Scientist: The target is an IS110 family transposase from Cellvibrionaceae: MNTTTAAHIDRSERNVGIDIGKSTLDVCIFELDVYLQYPNTTEGIRELIKKLSRYNLTRILVEATGGYERGLVEVCAEKELPVIIVQPT

The starting nanobody is: EVQLVESGGGLVQPGGSLTLSCAASGSTSSIKKMAWYRQAPGKKRELVAGILAKGTAVYMDSVKGRFTISRDNAKNSVYLQMNSLRAEDTAVYYCAALAVEDGIITTYWGQGTLVTVSS

Predicted complex (target, then binder):
Amino acid sequence: MNTTTAAHIDRSERNVGIDIGKSTLDVCIFELDVYLQYPNTTEGIRELIKKLSRYNLTRILVEATGGYERGLVEVCAEKELPVIIVQPT
Amino acid sequence: EVQLVESGGGLVQPGGSLTLSCAASGSTSSIKKMAWYRQAPGKKRELVAGILAKGTAVYMDSVKGRFTISRDNAKNSVYLQMNSLRAEDTAVYYCAALAVEDGIITTYWGQGTLVTVSS
Repeated sequence: MNTTTAAHIDRSERNVGIDIGKSTLDVCIFELDVYLQYPNTTEGIRELIKKLSRYNLTRILVEATGGYERGLVEVCAEKELPVIIVQPT
Repeated sequence: EVQLVESGGGLVQPGGSLTLSCAASGSTSSIKKMAWYRQAPGKKRELVAGILAKGTAVYMDSVKGRFTISRDNAKNSVYLQMNSLRAEDTAVYYCAALAVEDGIITTYWGQGTLVTVSS
């Protein structure tokens, strides 16, 4: 009940899910109810990463989609973002 | 507009299992994500699990390995399989859908379904 610092209020998780399409990236930050859409192109990926860099993110989950995810995953890895590739079920 | 109807809540023993269902109707093609939230008495509503239209799913840490979210596009439904239930999972569980209609983001909520884990 007693909250003595603002730091205790800011410990929420921030999970990003990204649906990868041939031409689009559909992005949600689930805890913040944020939805964004970017082209699945080099420039679109660059802009998405710039936007996501404004947040403290816990995980970025990307489903394997037959190779369309590679551009995004490579940039995330290069920028040391917490990307996790999950298999489709 | 989107309407959501939850079902599957109830009373269960610790260690038990329940499956929650959420059926969406209306402009379901505009839905970008569906999620389960829960709210225990005296606590804030918190995300439990979410799933995007193509199946990418996220979970809060305390439920990973115990809960599984899934979807059935033909029925416009999402499910939450809850295994190894604990007393701290007791809450009202709400289905939510984030939709984009004419560039406007709207979150629609169901009425909630009560899950009680007695200990």

Colleague: All structures and binding changes here are computed predictions, not lab measurements.

Scientist: Numbering sequentially along each chain, is predicted binding lower or higher after mutating the nanobody's Lys54 to Asn, in CDR2?

Colleague: Lower, so the starting sequence remains the working design. Lys54 rests against target Asp19 and hydrogen-bonds to it through its backbone. Asn bonds to target Asp19 and Glu63, but the nanobody's Leu52, Ala53 and Thr56 all lose contacts with Asp19, which probably outweighs the gain.

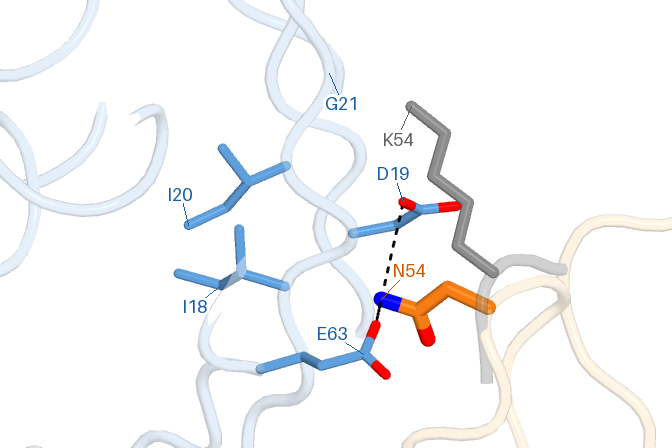
Lys54 to Asn near target Asp19 and Glu63, with the old side chain gray, the new one orange and target residues blue. Only one of the repeated predictions is pictured each time, with dashes for its possible hydrogen bonds; the text goes by what most predictions agree on, which may be fewer bonds.

Scientist: Are Leu52 to Met and Thr56 to Val in CDR2, with Glu101 to Ile in CDR3, predicted to strengthen or weaken binding?

Colleague: To strengthen it, and all three enter the working design. Met52 covers the same target patch as Leu: Gly17, Ile18, Asp19, Cys28 and Phe30. Val56 gives up threonine's hydrogen bonds and lies against target Leu61 and Glu63. Neither residue at 101 makes a lasting contact. Elsewhere, nanobody Lys32 gains a salt bridge to target Asp26, while nanobody Lys33 loses a bond to the target backbone. No single mutation can take the credit.

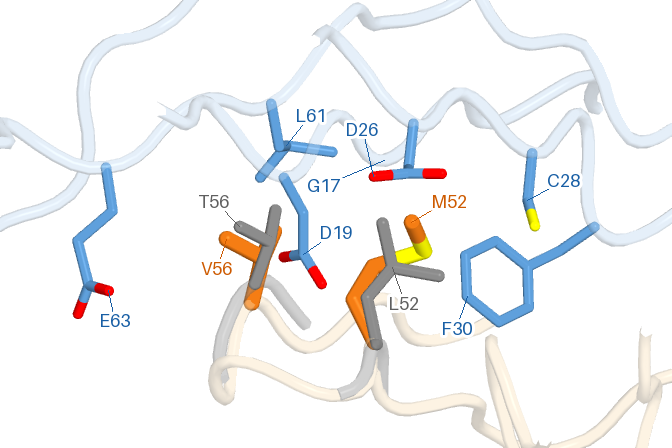
Leu52 to Met and Thr56 to Val, with target Asp19, Phe30, Leu61 and Glu63.

Scientist: Does combining Lys33 to Met in CDR1, Met52 to Thr, and Val100 to Leu in CDR3 strengthen or weaken the modelled complex?

Colleague: It weakens it greatly. Met33 still meets target Cys28 and Phe30 but cannot keep lysine's salt bridge to target Asp33. The shorter Thr52 bonds to target Asp19 but no longer reaches Ile18 or Cys28, and Leu100 only grazes target Tyr35, where Val sat snugly. Lost charge and lost packing may both contribute.

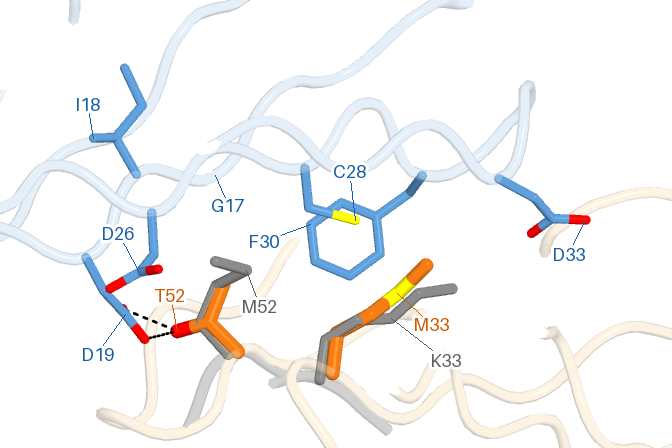
Met52 to Thr and Lys33 to Met, with target Asp19, Cys28, Phe30 and Asp33.

Scientist: With Lys32 to Tyr in CDR1, Gly50 to Ile in CDR2 and Ile105 to Tyr in CDR3, is it a poorer predicted binder than the working design?

Colleague: Yes, far poorer. Tyr32 loses lysine's salt bridge to target Asp26 and its contact with Tyr35. Ile50 presses against target Phe30, and Tyr105 stays on target Tyr35. The whole nanobody sits differently, perhaps to accommodate the added bulk, so the cause is hard to assign.

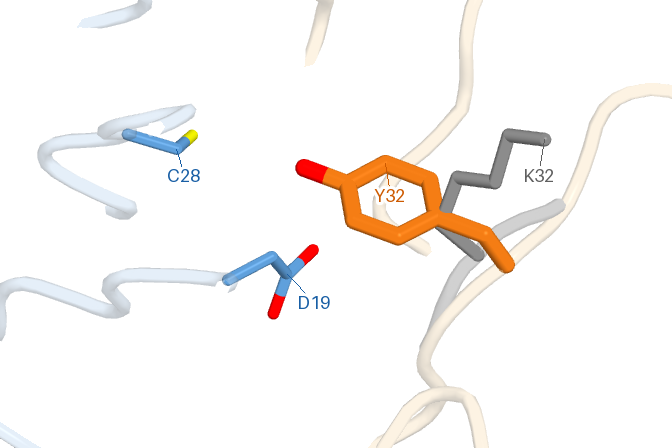
Lys32 to Tyr near target Asp19 and Cys28, with the old binder laid onto the new pose.

Scientist: Is Val58 to Phe, in CDR2, worth synthesizing if I want tighter binding?

Colleague: Likely yes: predicted binding improves, and Phe58 joins the working design. Both residues contact target Asn15, Phe30 and Leu61, but the larger ring plausibly fills this mostly hydrophobic site better. Nanobody Lys33 also trades its salt bridge for hydrogen bonds to the backbone of target Ile29, Phe30 and Leu32.

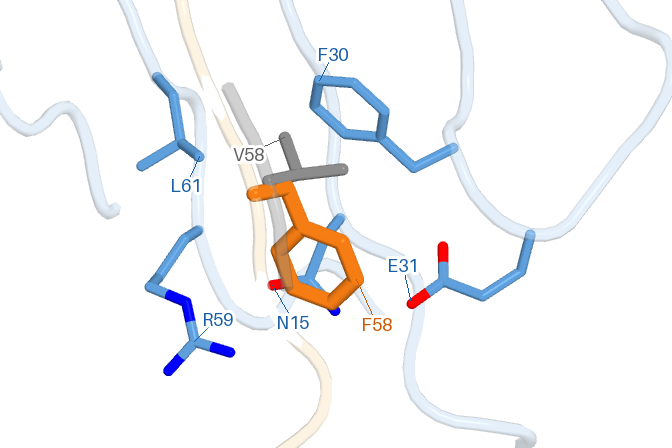
Val58 to Phe among target Asn15, Phe30 and Leu61.

Scientist: If Met52 to Leu, Lys54 to Arg and Ile105 to Gln were adopted, would they be worth keeping?

Colleague: No, predicted binding declines. Leu52 keeps methionine's partners, and Gln105 adds a bond to the backbone of target Tyr35. However, Arg54 lacks lysine's bond to the backbone of target Ile20, and nanobody Lys33 loses its bond to target Ile29. Those losses may matter, but this step doesn't separate the mutations.

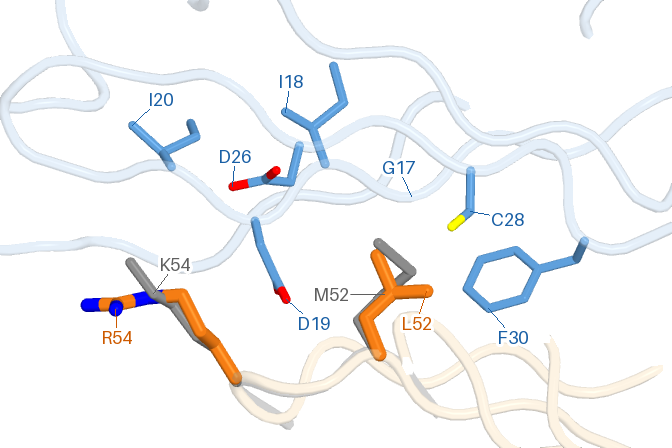
Met52 to Leu and Lys54 to Arg, with target Asp19, Ile20, Cys28 and Phe30.

Scientist: Is computed binding lower or higher after Thr107 to Ser, in CDR3?

Colleague: Essentially the same, so Thr stays. Either hydroxyl bonds to target Asp33, suggesting that threonine's methyl group adds little.

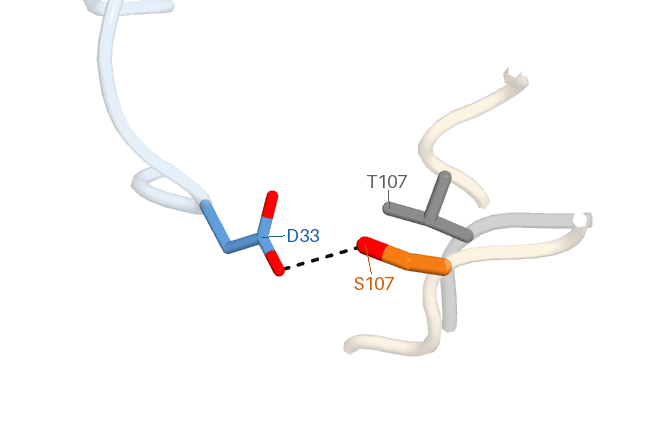
Thr107 to Ser beside target Asp33.

Scientist: Is Ala57 to Thr in CDR2, with Leu98 to His and Ile105 to Met in CDR3, predicted to strengthen or weaken binding?

Colleague: To weaken it sharply. Position 57 only brushes target Leu61 either way. His98 largely loses leucine's contact with target Asp33, and Met105 lies against that aspartate instead of target Tyr35. The CDR3 mutations seem the likelier causes, though neither is isolated.

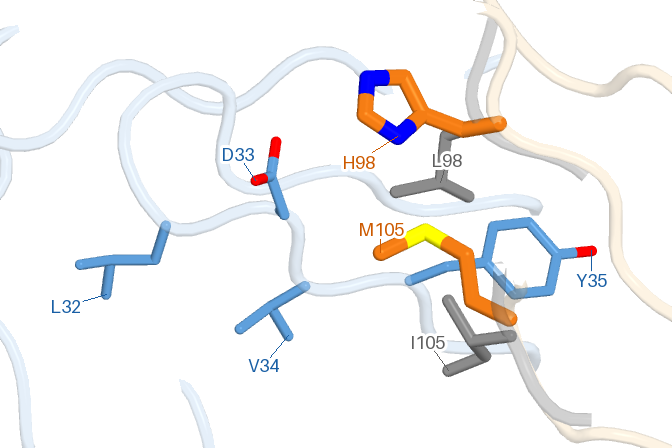
Ile105 to Met and Leu98 to His, with target Asp33 and Tyr35.

Scientist: Does Ile105 to Phe strengthen or weaken the modelled complex?

Colleague: It weakens it. Phe still meets target Tyr35, but nanobody Leu98 loses contact with target Asp33, and nanobody Val56 with target Val62. The bigger ring may nudge the rest of the interface out of place.

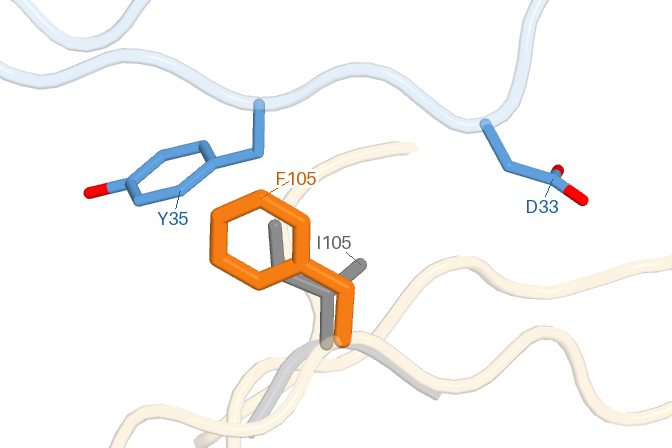
Ile105 to Phe near target Asp33 and Tyr35.

Scientist: Does Ala53 to Tyr, in CDR2, give a poorer predicted binder?

Colleague: No, an equivalent one, and Ala stays. This position bonds to target Asp19 through its backbone, which either residue can do, and the ring adds no contact.

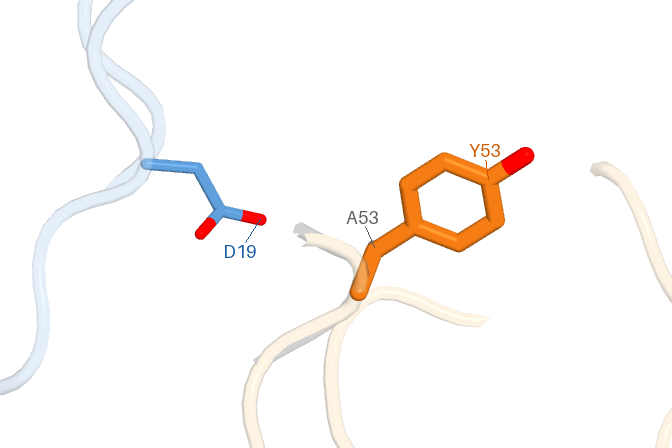
Ala53 to Tyr beside target Asp19.

Scientist: Is Leu98 to Asn worth synthesizing for tighter binding?

Colleague: No, it is expected to bind much worse. Leu leans on target Asp33, whereas Asn meets target Tyr35. Nanobody Lys33 loses its bonds to the backbone of target Ile29, Phe30 and Leu32, pairing with Asp33 instead. Leucine's nonpolar bulk may help hold that lysine in place, and the salt bridge apparently doesn't compensate.

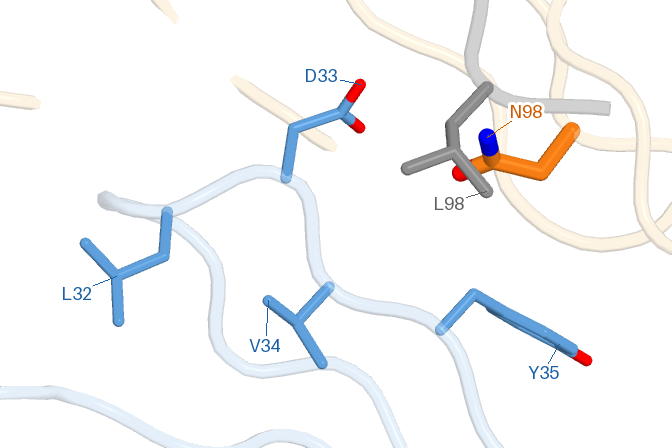
Leu98 to Asn, with target Leu32, Asp33 and Tyr35.

Scientist: If Val56 to Thr were adopted, would it be worth keeping?

Colleague: Not especially; predicted binding hardly changes, so Val stays. Val touches target Leu61, Val62, Glu63 and Val86. The similarly shaped Thr keeps Leu61 and Glu63 and hydrogen-bonds to the latter, perhaps offsetting the lost packing.

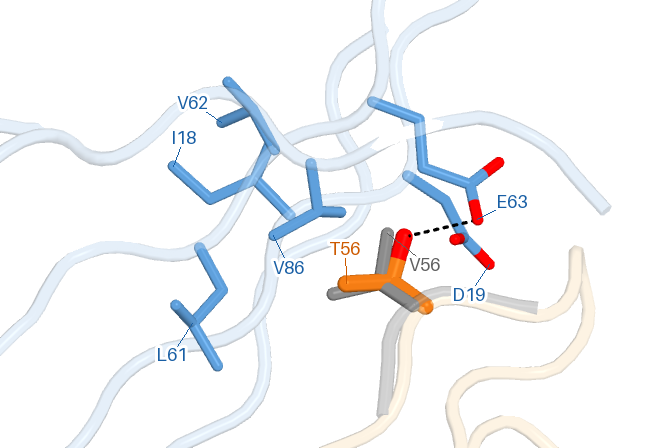
Val56 to Thr among target Leu61, Val62, Glu63 and Val86.

Scientist: Is predicted binding lower or higher after Met52 to Leu, Val56 to Thr and Phe58 to Leu together?

Colleague: Lower. Both leucines keep their predecessors' partners, while Thr56 bonds to target Asp19 and retains only Leu61 of valine's contacts. Since Thr56 alone is neutral, a looser fit at 52 or 58 is plausible, but the contacts don't settle it.

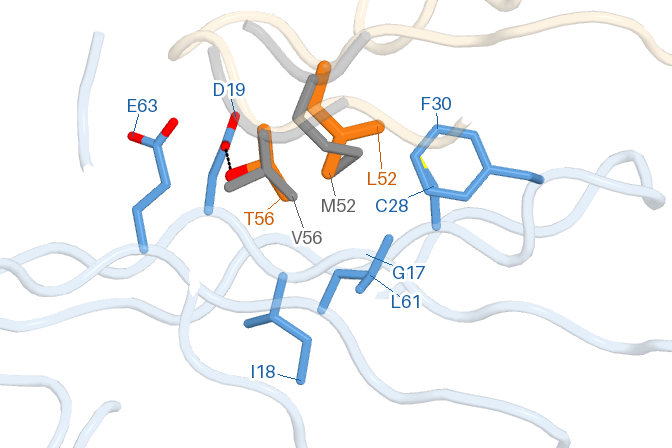
Met52 to Leu and Val56 to Thr, with target Asp19, Phe30 and Leu61.

Scientist: Is Lys32 to Arg predicted to strengthen or weaken binding?

Colleague: Neither, and Lys stays. Arg preserves the positive charge and the contact with target Tyr35. It adds a hydrogen bond there, and nanobody Gly55 gains a backbone bond to target Thr89, without evident benefit.

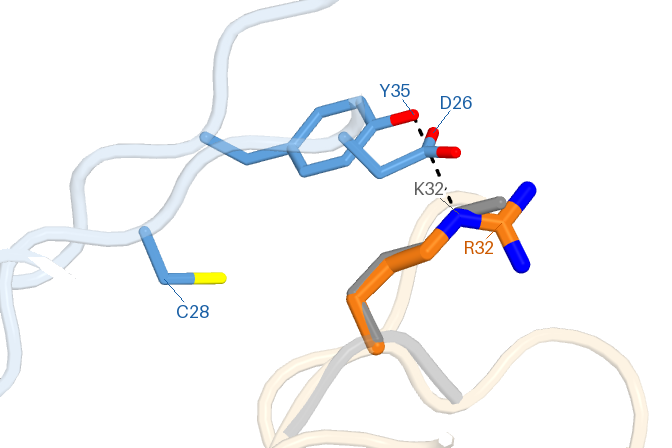
Lys32 to Arg near target Asp26, Cys28 and Tyr35.

Scientist: Do Ile51 to Phe, Met52 to Trp and Val56 to Met, all in CDR2, strengthen or weaken the modelled complex?

Colleague: They weaken it severely. Phe51 loses isoleucine's faint contact with target Phe30, Met56 keeps valine's partners, and Trp52 spreads further, onto target Asp26, Val27 and Tyr35. Meanwhile, nanobody Lys33 loses its contact with target Cys28 and its bonds to Ile29 and Leu32. Tryptophan may crowd it out, though the other mutations could contribute.

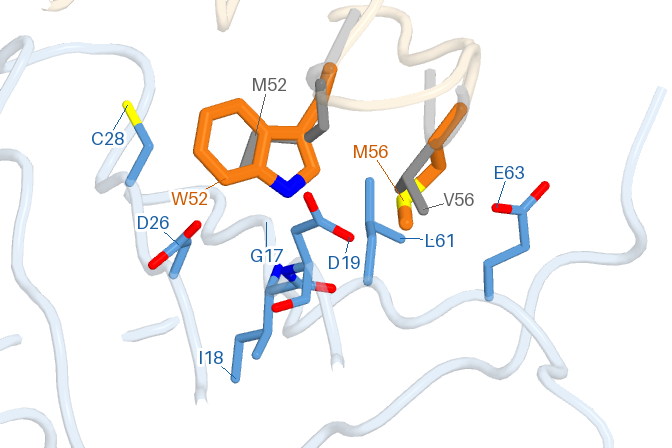
Met52 to Trp and Val56 to Met, with target Asp26, Cys28, Leu61 and Glu63.

Scientist: Is the Phe58 to Tyr variant a poorer predicted binder than the working design?

Colleague: No, a comparable one, so Phe stays. Both rings sit against target Asn15, Phe30 and Leu61, and the hydroxyl makes no new bond to the target.

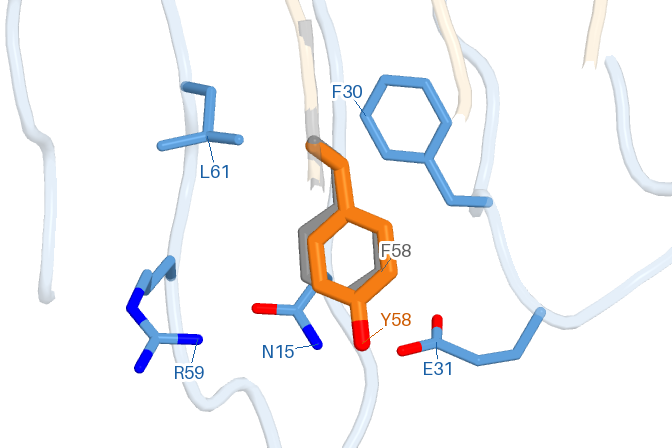
Phe58 to Tyr among target Asn15, Phe30 and Leu61.

Scientist: Which design comes out best overall?

Colleague: The one carrying Leu52 to Met, Thr56 to Val, Val58 to Phe and Glu101 to Ile. It is predicted to bind far better than the start, with a confidently modelled interface.

Its sequence is: EVQLVESGGGLVQPGGSLTLSCAASGSTSSIKKMAWYRQAPGKKRELVAGIMAKGVAFYMDSVKGRFTISRDNAKNSVYLQMNSLRAEDTAVYYCAALAVIDGIITTYWGQGTLVTVSS

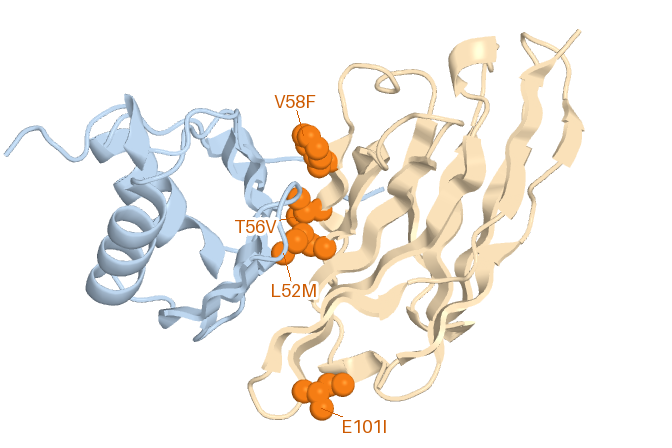
The final complex, with the target pale blue, the nanobody pale orange and side chains that differ from the start as orange spheres.

Scientist: What does this target want from a binder?

Colleague: The predictions favor a CDR2 that covers the target's strands: Phe or Tyr at 58 against target Phe30 and Leu61, flexible Met at 52 over target Gly17 and Cys28, and compact Val or Thr at 56. The backbone at nanobody 53 and 54 bonds to target Asp19, with Lys preferred at 54.

They also favor nanobody Lys33 bonding to the target backbone, Leu98 and a hydroxyl at 107 against target Asp33, and Val100, Ile105 and Lys or Arg at 32 around target Tyr35.

They disfavor Asn at 54 or 98 and Phe at 105. Thr or Trp at 52, Met at 33 and Tyr at 32 are suspect too, though seen only in combinations. Extra contacts seem to offer little when they disturb the existing backbone hydrogen bonds.